Client: The binder covers a helix on the target, along with the loop that follows it and the neighbouring strands. The target is methylated-DNA--[protein]-cysteine S-methyltransferase from Polyangiaceae.

Target sequence: MDGLRFAPFDTPLGRVVVAWSERGLYALALPSEREEETIAWIAASAPGAVHAAPPPWAEEVMDLVAAHLGGAPQDFSKVPLDLERVPPFYRAVYLAARDIPPGQTVTYGELAARLGRPRGAARAVGQALAKNPIPIVVPCHRILGAAGAAVGFSAPGGVQTKARLLALEGARVPRLR

Starting minibinder: MIEEIAEELLKIAIELYRNGNFQEAFQIVQLILQMKEASEPEEIKEYIRKILRIYEEAKRKNQ

The two are predicted to dock like this:
């Protein structure tokens, strides 16, 4: 993974780690009660990344993330993403998810429909979102399933982290238990 | 067991991470992940040796 860089930064919820390439944001690791989960997750998501000072655009992303996690929802639509290694279907799912603003949610089936896919594609959408390397900026936490079928959030903290992000954004979550 | 060894080695990575040795912590975690997929005892030992070398070098830098 040539050219990958990473840097940790502090937020109101704890230390976040971002990785980036010259093409944009590559991965984002959320804080966890167990710090080893955060480090392990980012190491698996961005193998070979080198610690470096962030460029100005990445510093801006860090500021947006810190503000968002502090309870002031931010607009991440302009953040450049490096999704080059992401399969085309997964990339389409992530880009569609970015259109869901804070405070709103859709179901997996509704997201599939937005992609022009049949109702059976909801599972494939869920699989793609479970592999999301850039939580928050790609807001997979805003996609919900039915109770008991809403399998977790792949980032540290699982379903609890998803609920926390939705609460920070003022979203109503009738299906998340 | 390999899981117990991995947990102990992760404590080393966490120590370095908290102390600002981000590159070394990251490298150690990478090696732990690779070690957990290894099946030969000698391969596992080599990962452990490499991890401990990185840790010792990082501690010297902190002096």
């Amino acid at each position: 993974m040539d050219g990958l860089r990473f840097a940790p930064f502090d937020t109101p919820l704890g230390r976040v780690v971002v990785a980036w390439s010259e093409r944009g944001l590559y991965a984002l690791a959320l804080p966890s009660e167990r710090e080893e989960e955060t480090i392990a997750w980012i190491a698996a998501s961005a193998p070979g990344a080198v610690h470096a000072a962030p460029p100005p655009w990445a510093e801006e992303v860090m500021d947006l993330v810190a503000a968002h996690l502090g309870g002031a929802p931010q607009d991440f639509s302009k953040v450049p993403l490096d999704l080059e290694r992401v399969p085309p279907f997964y990339r389409a799912v992530y880009l569609a998810a970015r259109d869901i603003p804070p405070g709103q949610t859709v179901t997996y089936g509704e997201l599939a429909a937005r992609l022009g896919r049949p109702r059976g594609a909801a599972r494939a959408v869920g699989q793609a979102l479970a592999k999301n390397p850039i939580p928050i900026v790609v807001p997979c936490h805003r996609i919900l399933g039915a109770a008991g079928a809403a399998v977790g959030f792949s980032a540290p903290g699982g379903v609890q982290t998803k609920a926390r992000l939705l609460a920070l954004e003022g979203a109503r979550v009738p299906r998340l238990r | 067991m390999i899981e117990e060894i991995a947990e102990e080695l992760l404590k080393i990575a966490i120590e370095l991470y908290r102390n600002g040795n981000f590159q070394e912590a990251f490298q150690i975690v990478q090696l732990i992940l690779q070690m957990k997929e290894a099946s030969e005892p000698e391969e596992i030992k080599e990962y452990i040796r490499k991890i401990l070398r990185i840790y010792e070098e990082a501690k010297r830098k902190n002096q």

Consultant: Every structure and outcome here is a computed prediction, with nothing measured experimentally. Each round mutates the incumbent, the best design so far, and is compared with it.

Client: What do R18H, F22Y and F26S do to the binder?

Consultant: Predicted affinity falls sharply. Originally, R18 forms a salt bridge with target E35, and both phenylalanines touch a largely nonpolar patch around target F6. The mutant cannot be placed reliably. Losing the charge or the F26 ring could be responsible, but the mutations are not separated.

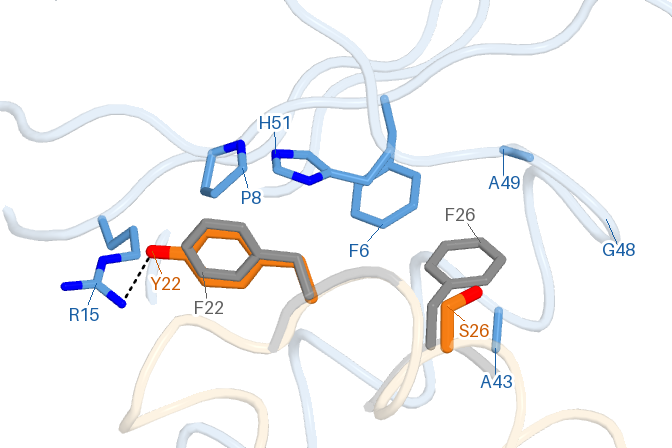
F22Y and F26S near target F6, P8, A43 and H51, with old side chains gray, new ones orange and target residues blue. The close-ups each come from a single predicted structure, whose polar contacts are dashed; the text counts only contacts that most of the models share.

Client: What about V29T?

Consultant: Computed binding is essentially unchanged, so valine stays. Threonine has a similar shape and meets the same target helix residues, I39, A40 and A43.

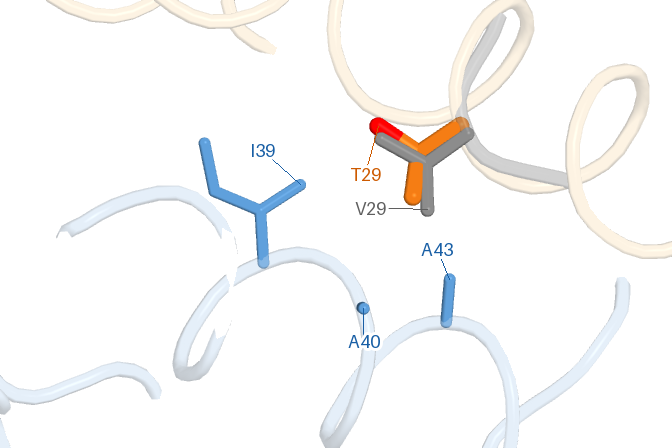
V29T beside target I39, A40 and A43.

Client: And N21F?

Consultant: It scores level with the incumbent and is not kept. Neither side chain at this binder loop position makes lasting contact with the target.

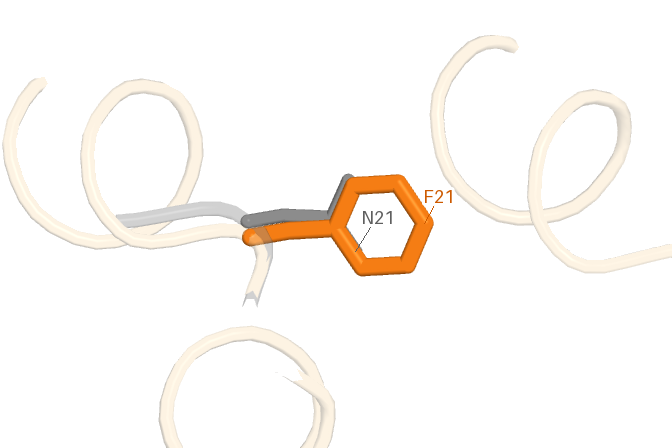
N21F, with no target residue near enough to draw.

Client: How do Q23I, A25I and V29L fare?

Consultant: The predicted effect is strongly negative. Q23 normally hydrogen-bonds to the backbone of target H51, while A25 grazes target I39 and V29 rests against it. No dependable complex emerges, so a lost bond and crowding are only possible explanations.

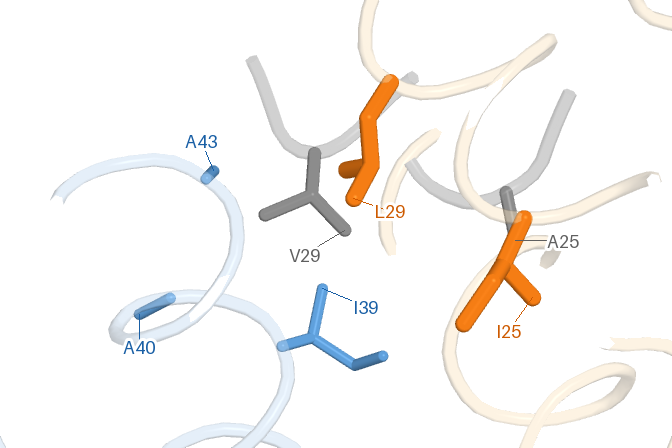
V29L and A25I near target I39, A40 and A43.

Client: What happens with Y17K?

Consultant: Computed binding goes down steeply. The tyrosine, on the binder's first helix, lies against target R15, V17 and I39, with a backbone hydrogen bond to R15. Lysine leaves the binding arrangement uncertain, suggesting that a flexible, charged chain cannot replace a broad ring here.

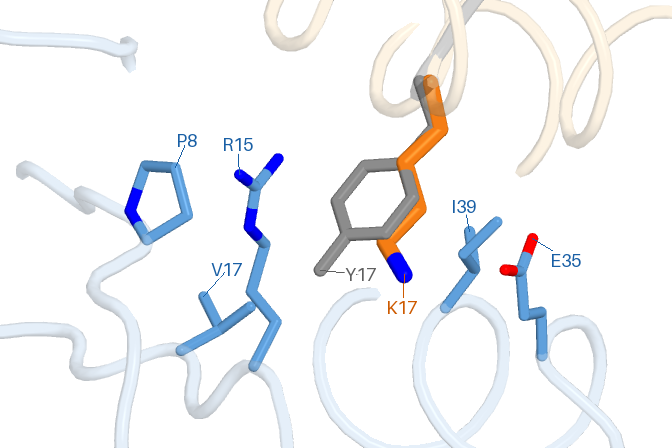
Y17K among target R15, V17, E35 and I39.

Client: And L10F, Q23W and V29F together?

Consultant: That design is expected to be a much weaker binder. The original residues touch target E36, H51 and I39, respectively, among others. Three large rings may not fit, though without a trustworthy placement none can be singled out.

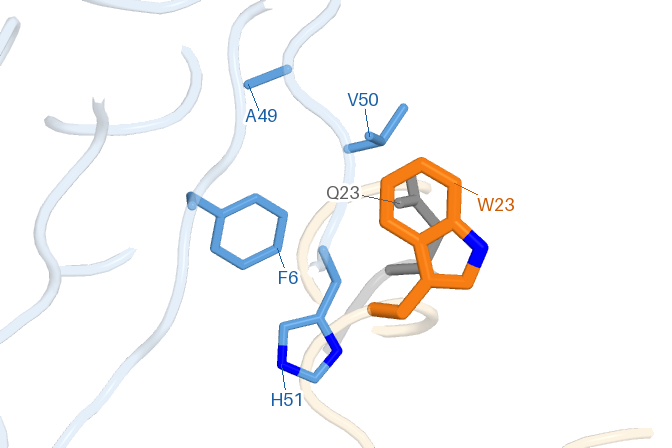
Q23W near target F6, V50 and H51.

Client: What of Q23Y, F26Y and Q30T?

Consultant: They score far below the incumbent. The glutamines ordinarily hydrogen-bond to the target backbone at H51 and A43, and F26 nestles among target F6, I42, A43 and A49. The new interface is unresolved; broken bonds or a buried hydroxyl might explain the loss.

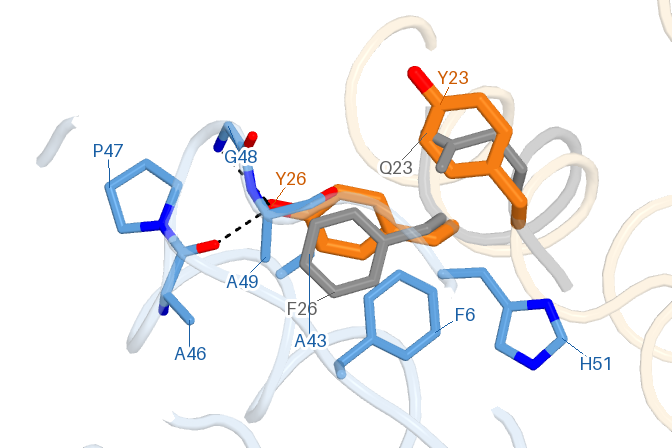
F26Y and Q23Y near target F6, A43, A49 and H51.

Client: What does Q23M do alone?

Consultant: Predicted affinity falls, so the starting design remains the incumbent. Methionine still touches target V50 and H51 and adds F6, but loses the hydrogen bond to the H51 backbone. That bond appears to be worth more than the extra nonpolar contact.

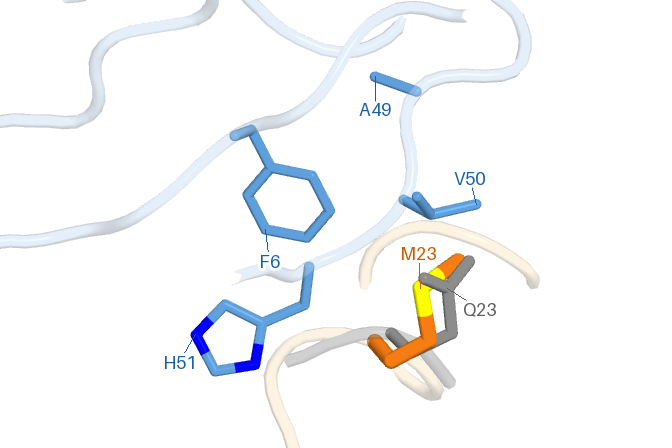
Q23M beside target F6, V50 and H51.

Client: How about Y17W?

Consultant: Predicted affinity rises greatly, making this the new incumbent. Tryptophan keeps contact with target R15, V17 and I39, reaches F6, P8 and E35, and hydrogen-bonds to E35. The larger ring and its NH seem to outweigh the lost backbone bond to R15. Elsewhere, binder Q30 gains a bond to the backbone of target G48, while binder L10 leaves target E36.

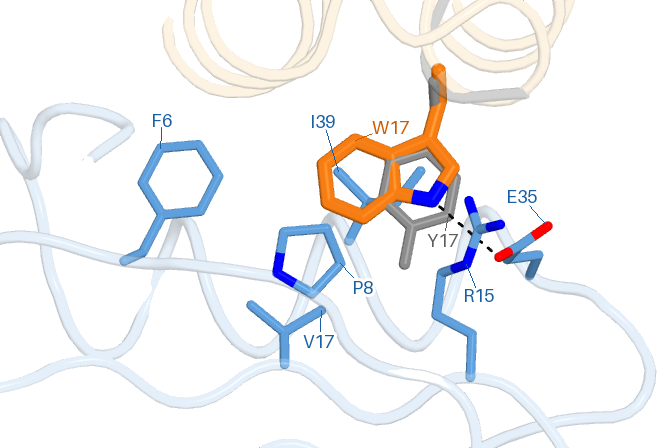
Y17W among target F6, P8, R15, V17, E35 and I39.

Client: With W17 in place, what does F22Y do?

Consultant: The predicted effect is neutral, and F22 stays. Either ring, on the binder's second helix, covers target F6, P8 and H51, so the hydroxyl apparently adds little.

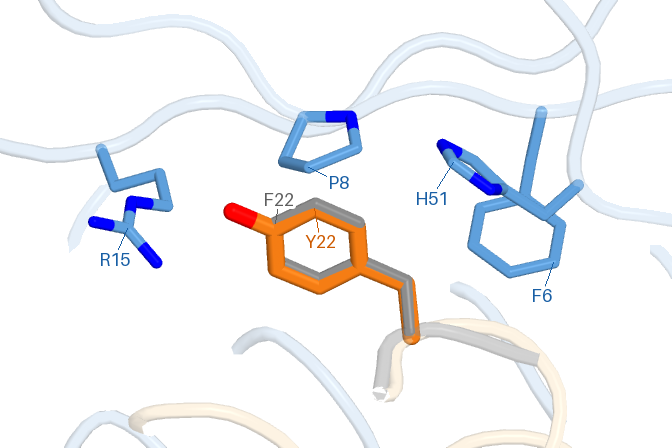
F22Y beside target F6, P8 and H51.

Client: And F22Y combined with E7Q and Q30H?

Consultant: Computed binding goes down. Y22 preserves the ring contacts, but Q7 gives up a salt bridge to target R34. H30 touches only target P47, losing the backbone bonds to A43 and G48. Since F22Y alone is neutral, suspicion falls on the other two mutations.

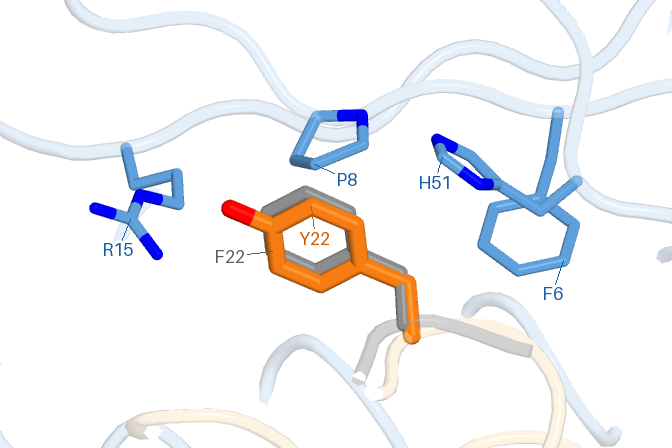
F22Y near target F6, P8, R15 and H51.

Client: What comes of I14R, L33I and E57D?

Consultant: The design scores about even with the incumbent, which stays. R14 adds a salt bridge to target E36 but approaches the like charge of target R34. I33 keeps target A44 and loses A43, while position 57 stays off the interface. Binder L10 regains target E36, and W17 loses its packing against target E35. Gains and losses may cancel.

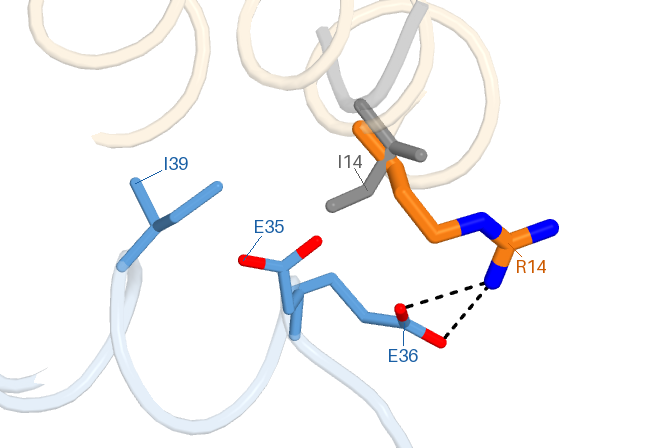
I14R near target E35, E36 and I39.

Client: What about F26I?

Consultant: Predicted affinity falls a long way. Isoleucine retains target F6, I42 and A43, trading A49 for I39. Although binder L10 and Q23 gain contacts, W17 and Q30 lose their hydrogen bonds to target E35 and G48. The phenyl ring may seat the wider interface in a way that a branched chain cannot.

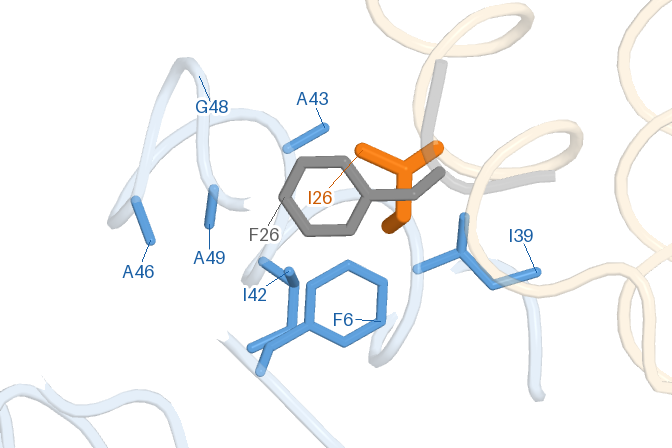
F26I among target F6, I39, I42, A43 and A49.

Client: How do I12L, I14R and V29A fare?

Consultant: The predicted effect is positive, and all three carry forward. R14 adds the salt bridge to target E36, where isoleucine only makes contact. A29 keeps just target I39, and binder L10 now meets target E36 and A40. Position 12 has no stable contact before or after. A smaller residue at 29 might let the helices settle closer, but no mutation earns individual credit.

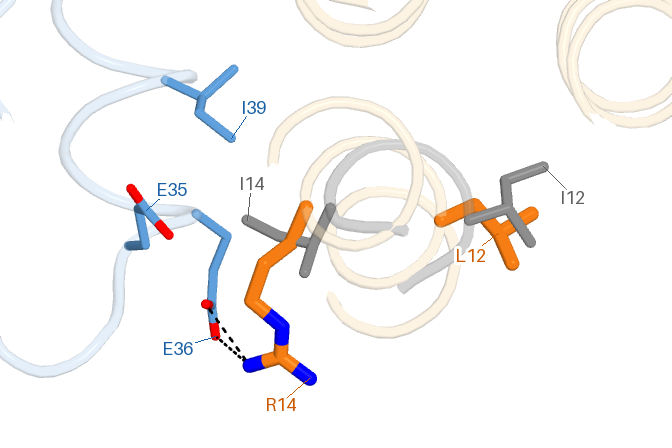
I14R and I12L, with target E35, E36 and I39.

Client: And M1S?

Consultant: Computed binding holds steady, so M1 stays. Neither residue at the binder's tip engages the target consistently.

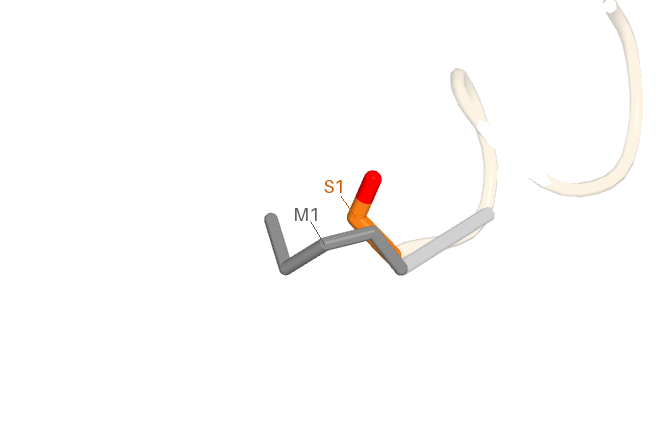
M1S, with no target residue close enough to show.

Client: What does A25V do?

Consultant: The mutant is expected to be a far weaker binder and is dropped. Valine presses on target I39, which alanine merely brushes. Binder W17 gains a backbone bond to target R15 but loses its F6 contact and E35 bond, and binder Q30 loses its bond to target G48. The added bulk probably displaces these neighbours.

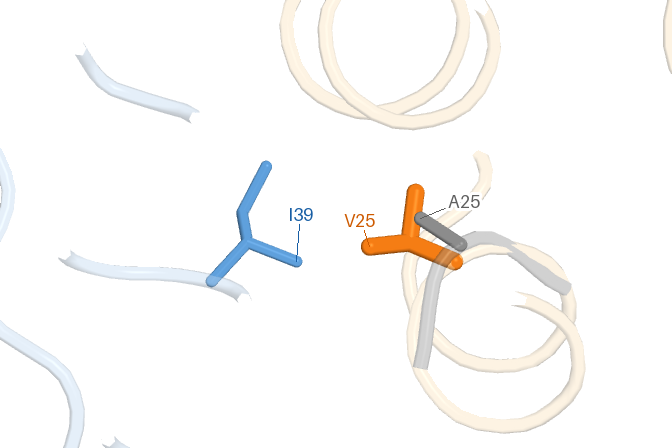
A25V beside target I39.

Client: Which design is best overall?

Consultant: The one carrying I12L, I14R, Y17W and V29A. Its predicted binding is far stronger than the starting design's, and its interface is modelled with confidence.

Final sequence: MIEEIAEELLKLARELWRNGNFQEAFQIAQLILQMKEASEPEEIKEYIRKILRIYEEAKRKNQ

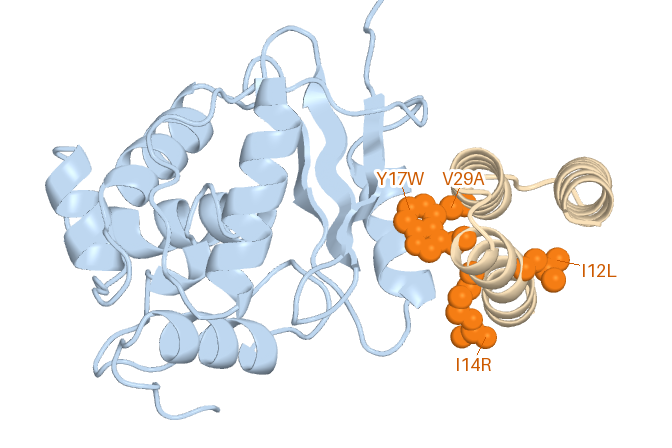
The final complex, with the target pale blue, the binder pale orange and side chains that differ from the start as orange spheres.

Client: So what does this target want from a binder?

Consultant: The predictions favor an aromatic core around target F6: tryptophan at binder position 17, the clearest single gain, phenylalanine at 26, and phenylalanine or tyrosine at 22. Around it, they favor glutamines at 23 and 30 to hydrogen-bond with the target backbone. The best design also pairs R14 and R18 with target E36 and E35, and lays L10 and L33 along the target helix, though their separate contributions are unknown.

Binder position 25 seems to need a small side chain. At 29, alanine, valine and threonine are accommodated, while larger residues appear only in combinations that score poorly. The predictions argue against removing the rings at 17 and 26, crowding target I39, or trading a bond to the target backbone for extra nonpolar contact.